# A nanobody against the Hin recombinational enhancer-binding protein

A methionine set between a lysine and a tyrosine is the landmark of this mostly helical, lysine-bearing site near the C-terminus of the target, the Hin recombinational enhancer-binding protein from Moraxellaceae. The binder is a 116-residue nanobody (VHH). Nothing here is measured in a lab: the structures, and the verdict on each mutation, come from a model's prediction of the interface.

Target sequence: MSITPANADPTAVTQTTAAPNPASAHHAFHADLPSLSEHVAIVVQQYLDTLGDEPASDLYALMLSQLEQPLLQVLLAHTRGNQSQVAAMLGINRGTLRKKLKMYGLLK

Starting nanobody: EVQLQASGGGLVQAGGSLRLSCAASRSLYSFDIMGWYRQAPGKQRELVASIPSGGVTFYPDSVKGRFAISRDNAENTVYLQMNSLKPEDTAVYYCNTDDRNDRDFWGQGTQVTVSS

Predicted starting complex, target first:
Amino acid sequence: MSITPANADPTAVTQTTAAPNPASAHHAFHADLPSLSEHVAIVVQQYLDTLGDEPASDLYALMLSQLEQPLLQVLLAHTRGNQSQVAAMLGINRGTLRKKLKMYGLLK
Amino acid sequence: EVQLQASGGGLVQAGGSLRLSCAASRSLYSFDIMGWYRQAPGKQRELVASIPSGGVTFYPDSVKGRFAISRDNAENTVYLQMNSLKPEDTAVYYCNTDDRNDRDFWGQGTQVTVSS
Repeated sequence: MSITPANADPTAVTQTTAAPNPASAHHAFHADLPSLSEHVAIVVQQYLDTLGDEPASDLYALMLSQLEQPLLQVLLAHTRGNQSQVAAMLGINRGTLRKKLKMYGLLK
Repeated sequence: EVQLQASGGGLVQAGGSLRLSCAASRSLYSFDIMGWYRQAPGKQRELVASIPSGGVTFYPDSVKGRFAISRDNAENTVYLQMNSLKPEDTAVYYCNTDDRNDRDFWGQGTQVTVSS
């Protein structure tokens, strides 16, 4: 798995509005936590900064894997391994979920 | 029926290299995800490399940078190049494929032993 150079501390940033995004706010420290989209922008910009003049390659796959692997791991733990429930929560079909789990070594 | 024939295991000193091969009885284009797994004594089988039909490979952190999976579609063969081997890499290595119907096919294991 690739490691980004991003230093993302979700507790250290200020909110851009007085009303945080309700979907992401239930388990976060309020006013100082950036949104998921703000974290992605920070991480991607930091990655591009470390490349200097080198061209980026496979950035989409890199970022997607950084998102998907922890997302799947958290949902598997939350559902105690119930793949049908994970698929329903993600809004994807069971077959698509199975392929993603297999790709990341999360399928037994 | 799909047959997978894994080979290339053996005894190697720490820091050494090995290349495992997995010959498939059918075109590699018939599979969705191909991978290498390993199982050490007393441990659960774990993925060490996967290559989906789109060609973007995945490695767990334990082997990333040391192992490389590749395929040769003309020879219907999947490879695992293992470099900078460590004693903790000692295991039976298995190749695995699935098809578009989520049917898994497993090869016979090949033993890799890394001496200190």

Numbering runs sequentially along each chain and follows no antibody scheme. All mutations are in the nanobody. Each variant is built on and compared with the current lead, the best design up to that point. The first lead is the starting nanobody, which the model cannot place on the target with confidence.

## Position 58 in CDR2

I33F+F58Y is predicted to be deleterious. It puts an aromatic ring in place of a branched side chain in CDR1 and adds a hydroxyl to the ring at position 58 in CDR2. Neither the lead nor the variant is placed reliably, so there are no contacts to explain the decline.

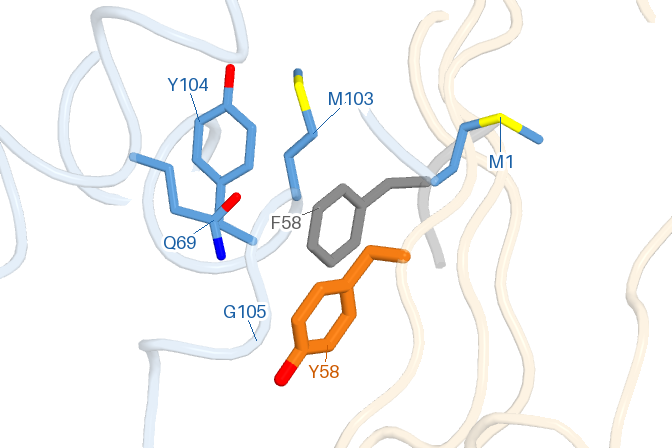
F58Y beside target Q69, M103, Y104 and G105, with the old side chain in gray, the new one in orange and target residues in blue. Dashes in these pictures mark polar contacts in a single prediction; the text counts only contacts that most of the models share.

With P52L+F58Y, the predicted effect is neutral. Both mutations lie in CDR2, where a flexible leucine replaces a rigid proline alongside the tyrosine substitution. The nanobody's position remains uncertain, and the starting sequence stays the lead.

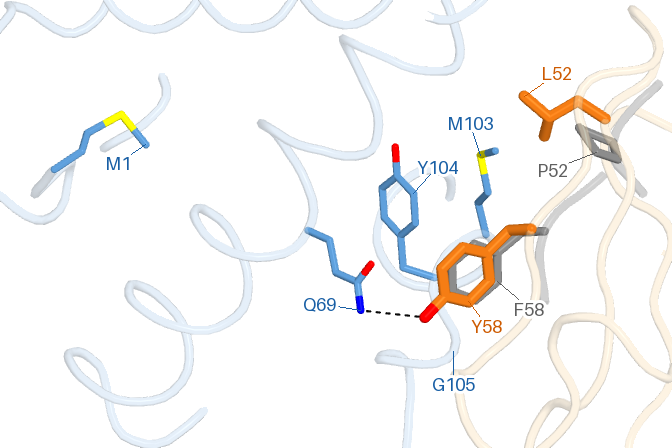
P52L+F58Y, shown with target Q69, M103, Y104 and G105.

F58L+D99Y is less likely to bind, by the model. CDR2 gives up an aromatic ring, while CDR3 gains one at the cost of a negative charge. With no dependable complex on either side of the comparison, the cause is unclear.

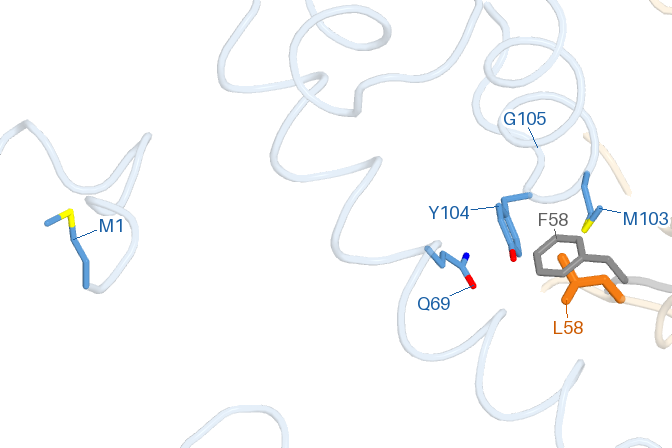
F58L near target Q69, M103, Y104 and G105.

## The CDR3 loop

T97W makes a poorer predicted binder. A small polar residue near the base of CDR3 becomes the bulkiest amino acid. Tryptophan may be hard to accommodate there, but the model offers no trustworthy arrangement in which to check.

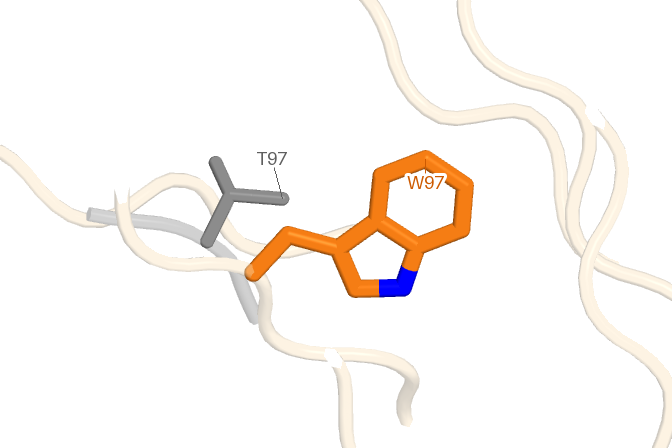
T97W, with no target residue close enough to be drawn.

The pair D98T+D102Q is predicted to be deleterious. It replaces two CDR3 aspartates with uncharged polar residues. Losing negative charge could be unhelpful against a site carrying arginine and lysine, although the placement is still too uncertain to tie that to any contact.

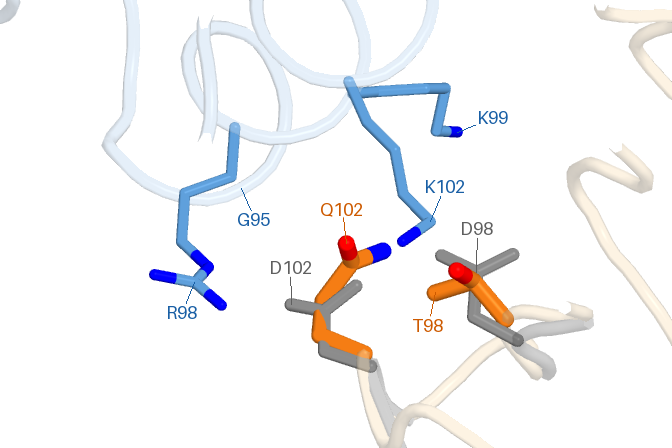
D98T+D102Q with target G95, R98, K99 and K102.

V56T+D102E is more likely to bind, by the model, and becomes the current lead. The nanobody now takes up a defined position. Its E102 forms salt bridges with target R94 and R98, and also lies against R98 and makes a backbone hydrogen bond to it. In CDR2, T56 rests on target A61. Glutamate keeps aspartate's charge and reaches one carbon farther, which may suit the arginines, but neither mutation is tested alone.

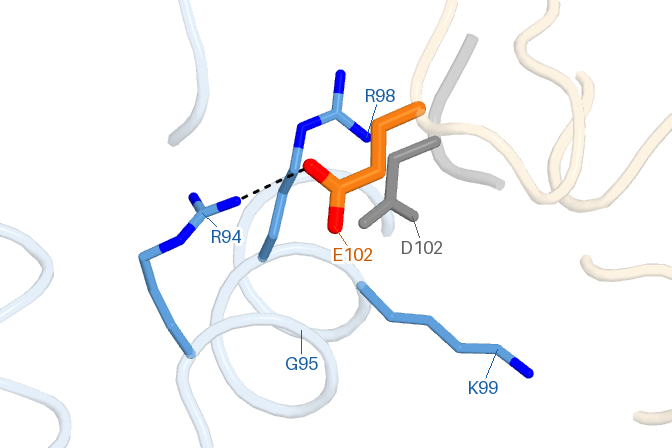
D102E with target R94, G95, R98 and K99.

## CDR1 and CDR3 at the target's lysines

I33Y+D98Y is a much poorer predicted binder. In the current lead, nanobody I33 nestles against target K99, K102 and M103, while nanobody D98 pairs its charge with target R98 and leans on K102. With tyrosine at both positions, the model loses its reliable placement. Crowding at 33 is one possible cause, and a poor fit at 98 is another.

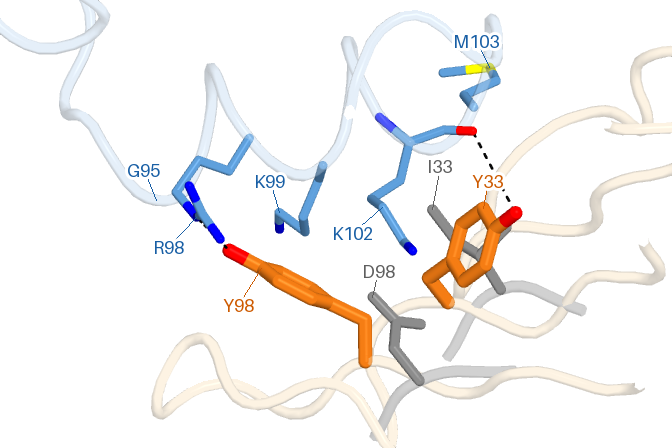
I33Y+D98Y among target G95, R98, K99, K102 and M103.

For I33N+D98Y, the prediction is strongly deleterious, and the complex again becomes uncertain. Asparagine is close to isoleucine in size but polar, so it is probably a poor partner for methionine and the hydrocarbon stems of lysines. Because D98Y appears in both this variant and the previous one, the damage cannot be assigned to either position.

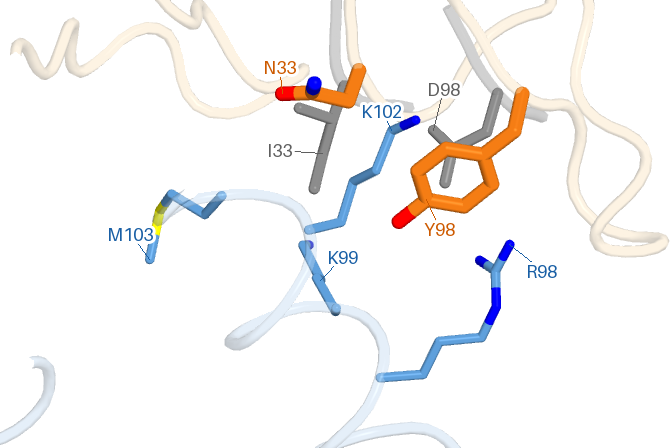
I33N+D98Y laid onto the earlier design's pose, with target R98, K99, K102 and M103.

## Around target K102, M103 and Y104

P52L alone is predicted to be neutral. The proline in CDR2 only grazes target M103, whereas leucine settles against both M103 and K99. Meanwhile, nanobody T56 loses its contact with target A61. The gain and loss may offset each other, and the lead is unchanged.

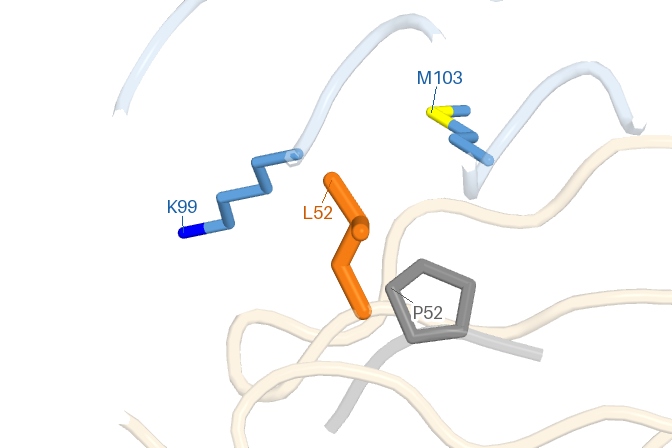
P52L next to target K99 and M103.

S50P+D104E is far less likely to bind, by the model. In the lead, S50 of CDR2 sits against target M103 and hydrogen-bonds to its backbone, and D104 of CDR3 forms salt bridges with target R98 and K102. The variant has no settled position. Proline lacks serine's hydroxyl and may distort the strand, while glutamate keeps the charge but moves it. Either change could be responsible.

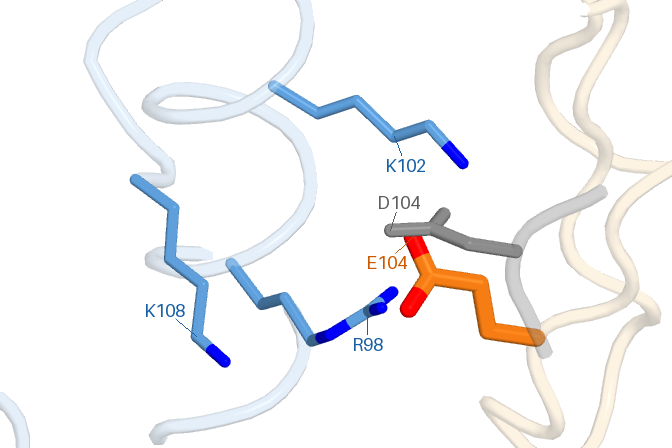
D104E with target R98, K102 and K108.

F58I+D104E also gives a much poorer predicted binder. The ring of nanobody F58 normally lies against target Q69, M103 and Y104, a broad surface that isoleucine may cover less well. The variant cannot be placed confidently, and since D104E is present again, the loss of the ring is not isolated.

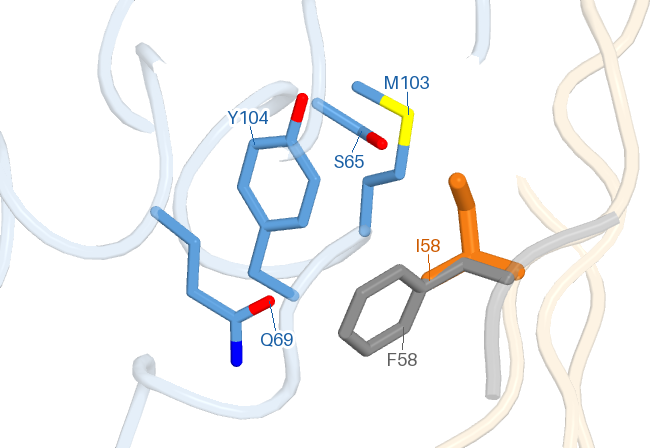
F58I beside target S65, Q69, M103 and Y104.

On its own, I33K is predicted to be strongly deleterious. The isoleucine's contacts with target K99, K102 and M103 give way to an uncertain complex. A positive charge between the target's lysines is likely to be repelled. The result fits the earlier phenylalanine, tyrosine and asparagine variants in suggesting that this position prefers a compact, nonpolar side chain.

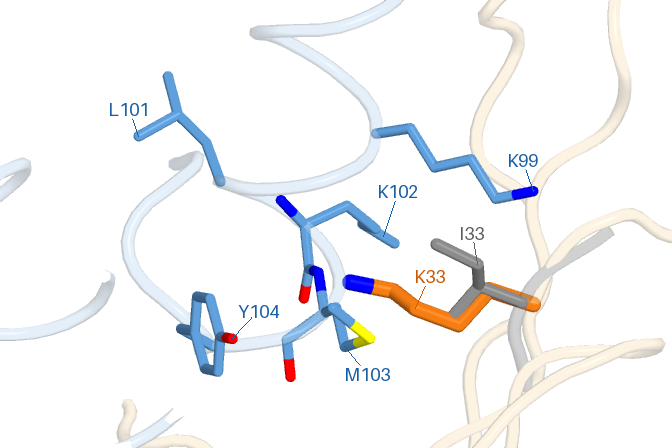
I33K laid onto the earlier design's pose, with target K99, L101, K102, M103 and Y104.

## Beside target K99

D98W is far more likely to bind, by the model, and takes over as the current lead, keeping V56T+D102E. The aspartate's salt bridge with target R98 goes, and the tryptophan spreads across target K99, K102 and L107. Nanobody framework residue Y37 gains a hydrogen bond to target K102. Elsewhere, nanobody D32 loses a salt bridge with target K99, and nanobody E102 loses both its bridge to R94 and its backbone hydrogen bond to R98.

The likely explanation is that a broad ring covering lysine stems and a leucine is worth more here than those polar contacts. The earlier D98Y variants do not show whether a smaller ring could serve, because both also change nanobody I33.

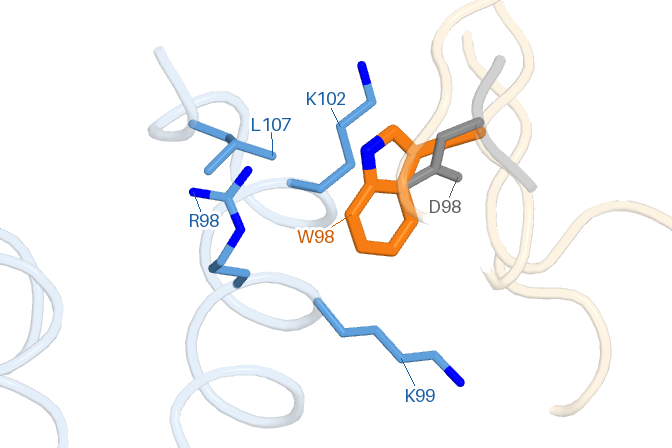
D98W with target R98, K99, K102 and L107.

D32G+T57N is predicted to be deleterious. In the lead, D32 of CDR1 just brushes target K99, and T57 of CDR2 is only lightly in touch with target M103. Neither replacement keeps a consistent contact. Such marginal contacts explain little, though glycine may loosen CDR1 and removes an acid from a basic neighborhood.

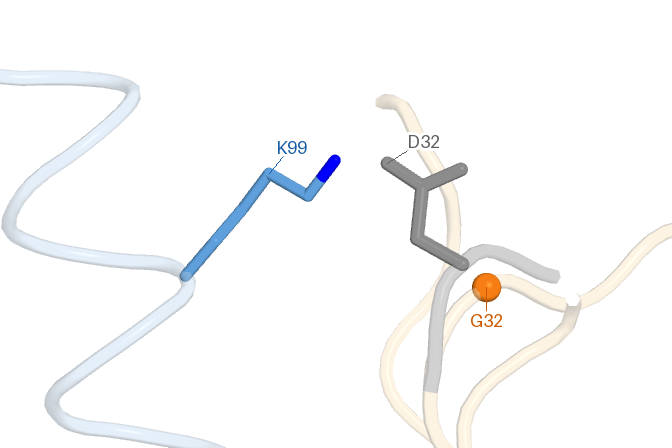
D32G near target K99.

## CDR2 across the helical face

S50L+F58N is a much poorer predicted binder. It removes the serine's hydrogen bond to the backbone of target M103, along with the ring that now spans target S65, Q69, M103 and Y104. The model can no longer position the nanobody reliably. Leucine may be too bulky at 50, and asparagine too small and polar at 58.

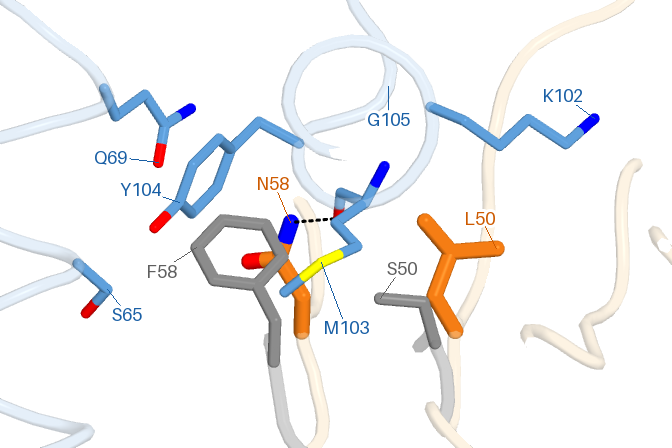
S50L+F58N with target S65, Q69, K102, M103, Y104 and G105.

The model rates D32Y+S50L as far less likely to bind, again without a dependable complex. This time F58 is intact, and the mutations replace the light contact of D32 with target K99 and the hydrogen bond of S50 to target M103. Every variant that replaces S50 fares far worse, which points to a need for its small size or hydroxyl, though each carries a second mutation.

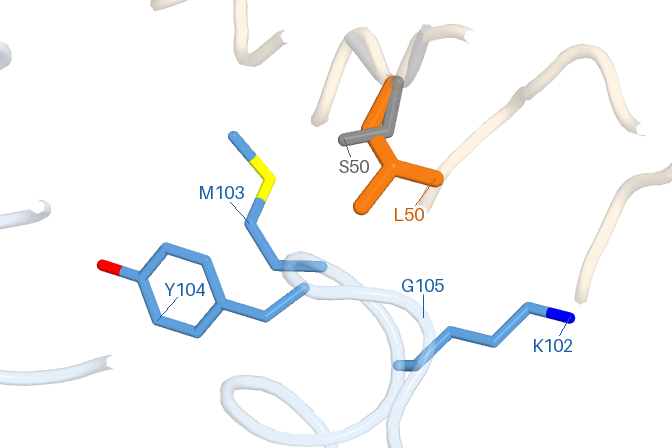
S50L laid onto the earlier design's pose, with target K102, M103, Y104 and G105.

F58Y by itself is neutral in the prediction and is not carried forward. Tyrosine keeps the ring against target S65, M103 and Y104, while the contact with Q69 drops away. The hydroxyl appears to be tolerated without adding an interaction.

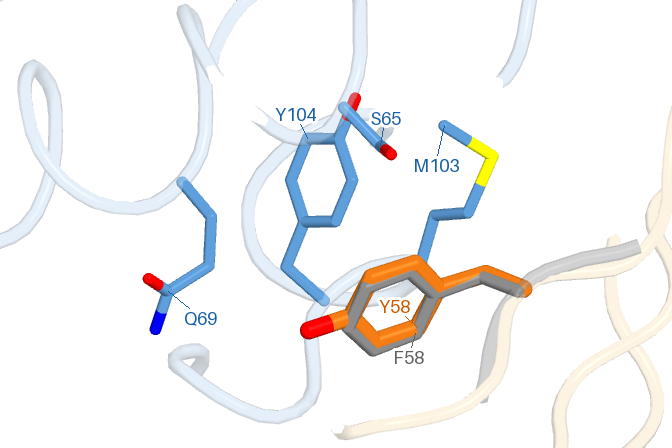
F58Y with target S65, Q69, M103 and Y104.

P52L+F58Y is predicted to be beneficial on this lead and replaces it. Nanobody L52 lies against target M103, as the proline does, and Y58 meets the same S65, Q69, M103 and Y104 as the phenylalanine. Nanobody S50 keeps its hydrogen bond but no longer presses against M103, and T56 leaves target A61.

These contacts do not explain the gain. F58Y alone is neutral on this background, and P52L is tested alone only before D98W, so the improvement could come from the leucine or from the combination. The same pair is neutral on the starting nanobody, which shows how much a predicted effect depends on the rest of the design.

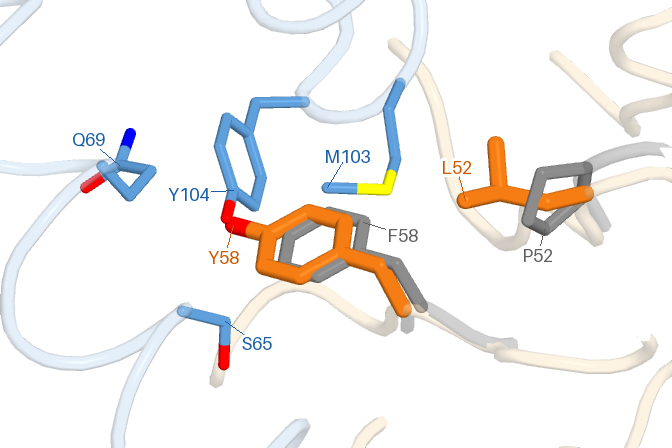
P52L+F58Y with target S65, Q69, M103 and Y104.

## The whole interface

The best design overall carries P52L+V56T+F58Y+D98W+D102E. It is a far better predicted binder than the starting nanobody, although confidence in its modelled interface is only moderate.

Final nanobody: EVQLQASGGGLVQAGGSLRLSCAASRSLYSFDIMGWYRQAPGKQRELVASILSGGTTYYPDSVKGRFAISRDNAENTVYLQMNSLKPEDTAVYYCNTWDRNERDFWGQGTQVTVSS

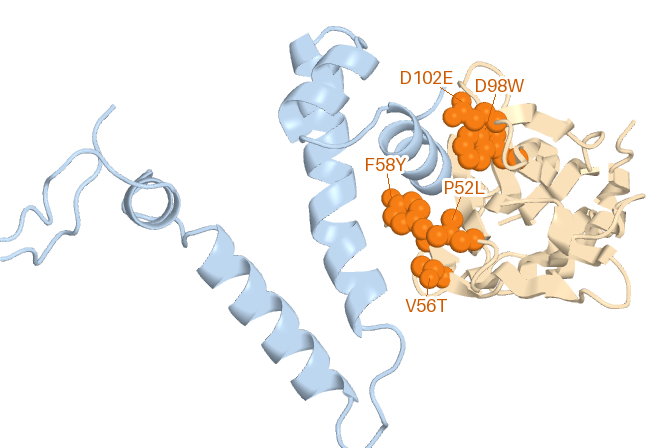
The final complex, with the target in pale blue, the nanobody in pale orange and the side chains that differ from the start as orange spheres.

The predictions favor a binder that covers the nonpolar parts of target K99, K102, M103 and L107. Tryptophan at nanobody position 98 gives the clearest single gain, and isoleucine suits position 33. On the CDR2 side, the favored arrangement is leucine at 52 against target M103 and an aromatic ring at 58 across target S65, Q69, M103 and Y104. Framework L47 extends this cover to target Y104 and G105, and nanobody D32 rests against target K99.

Polar partners complete the modelled interface. Nanobody S50 hydrogen-bonds to the backbone of target M103. Target K102 takes hydrogen bonds from nanobody Y37 and N96 and a salt bridge from nanobody D104, while target R98 pairs with nanobody E102.

The predictions argue most directly against lysine at nanobody position 33 and tryptophan at 97. On evidence from paired mutations only, they also discourage aromatic or polar residues at 33, replacing S50, removing the ring at 58 and lengthening D104 to glutamate. Acids suit this basic site, but at position 98 the model prefers broad packing to a salt bridge.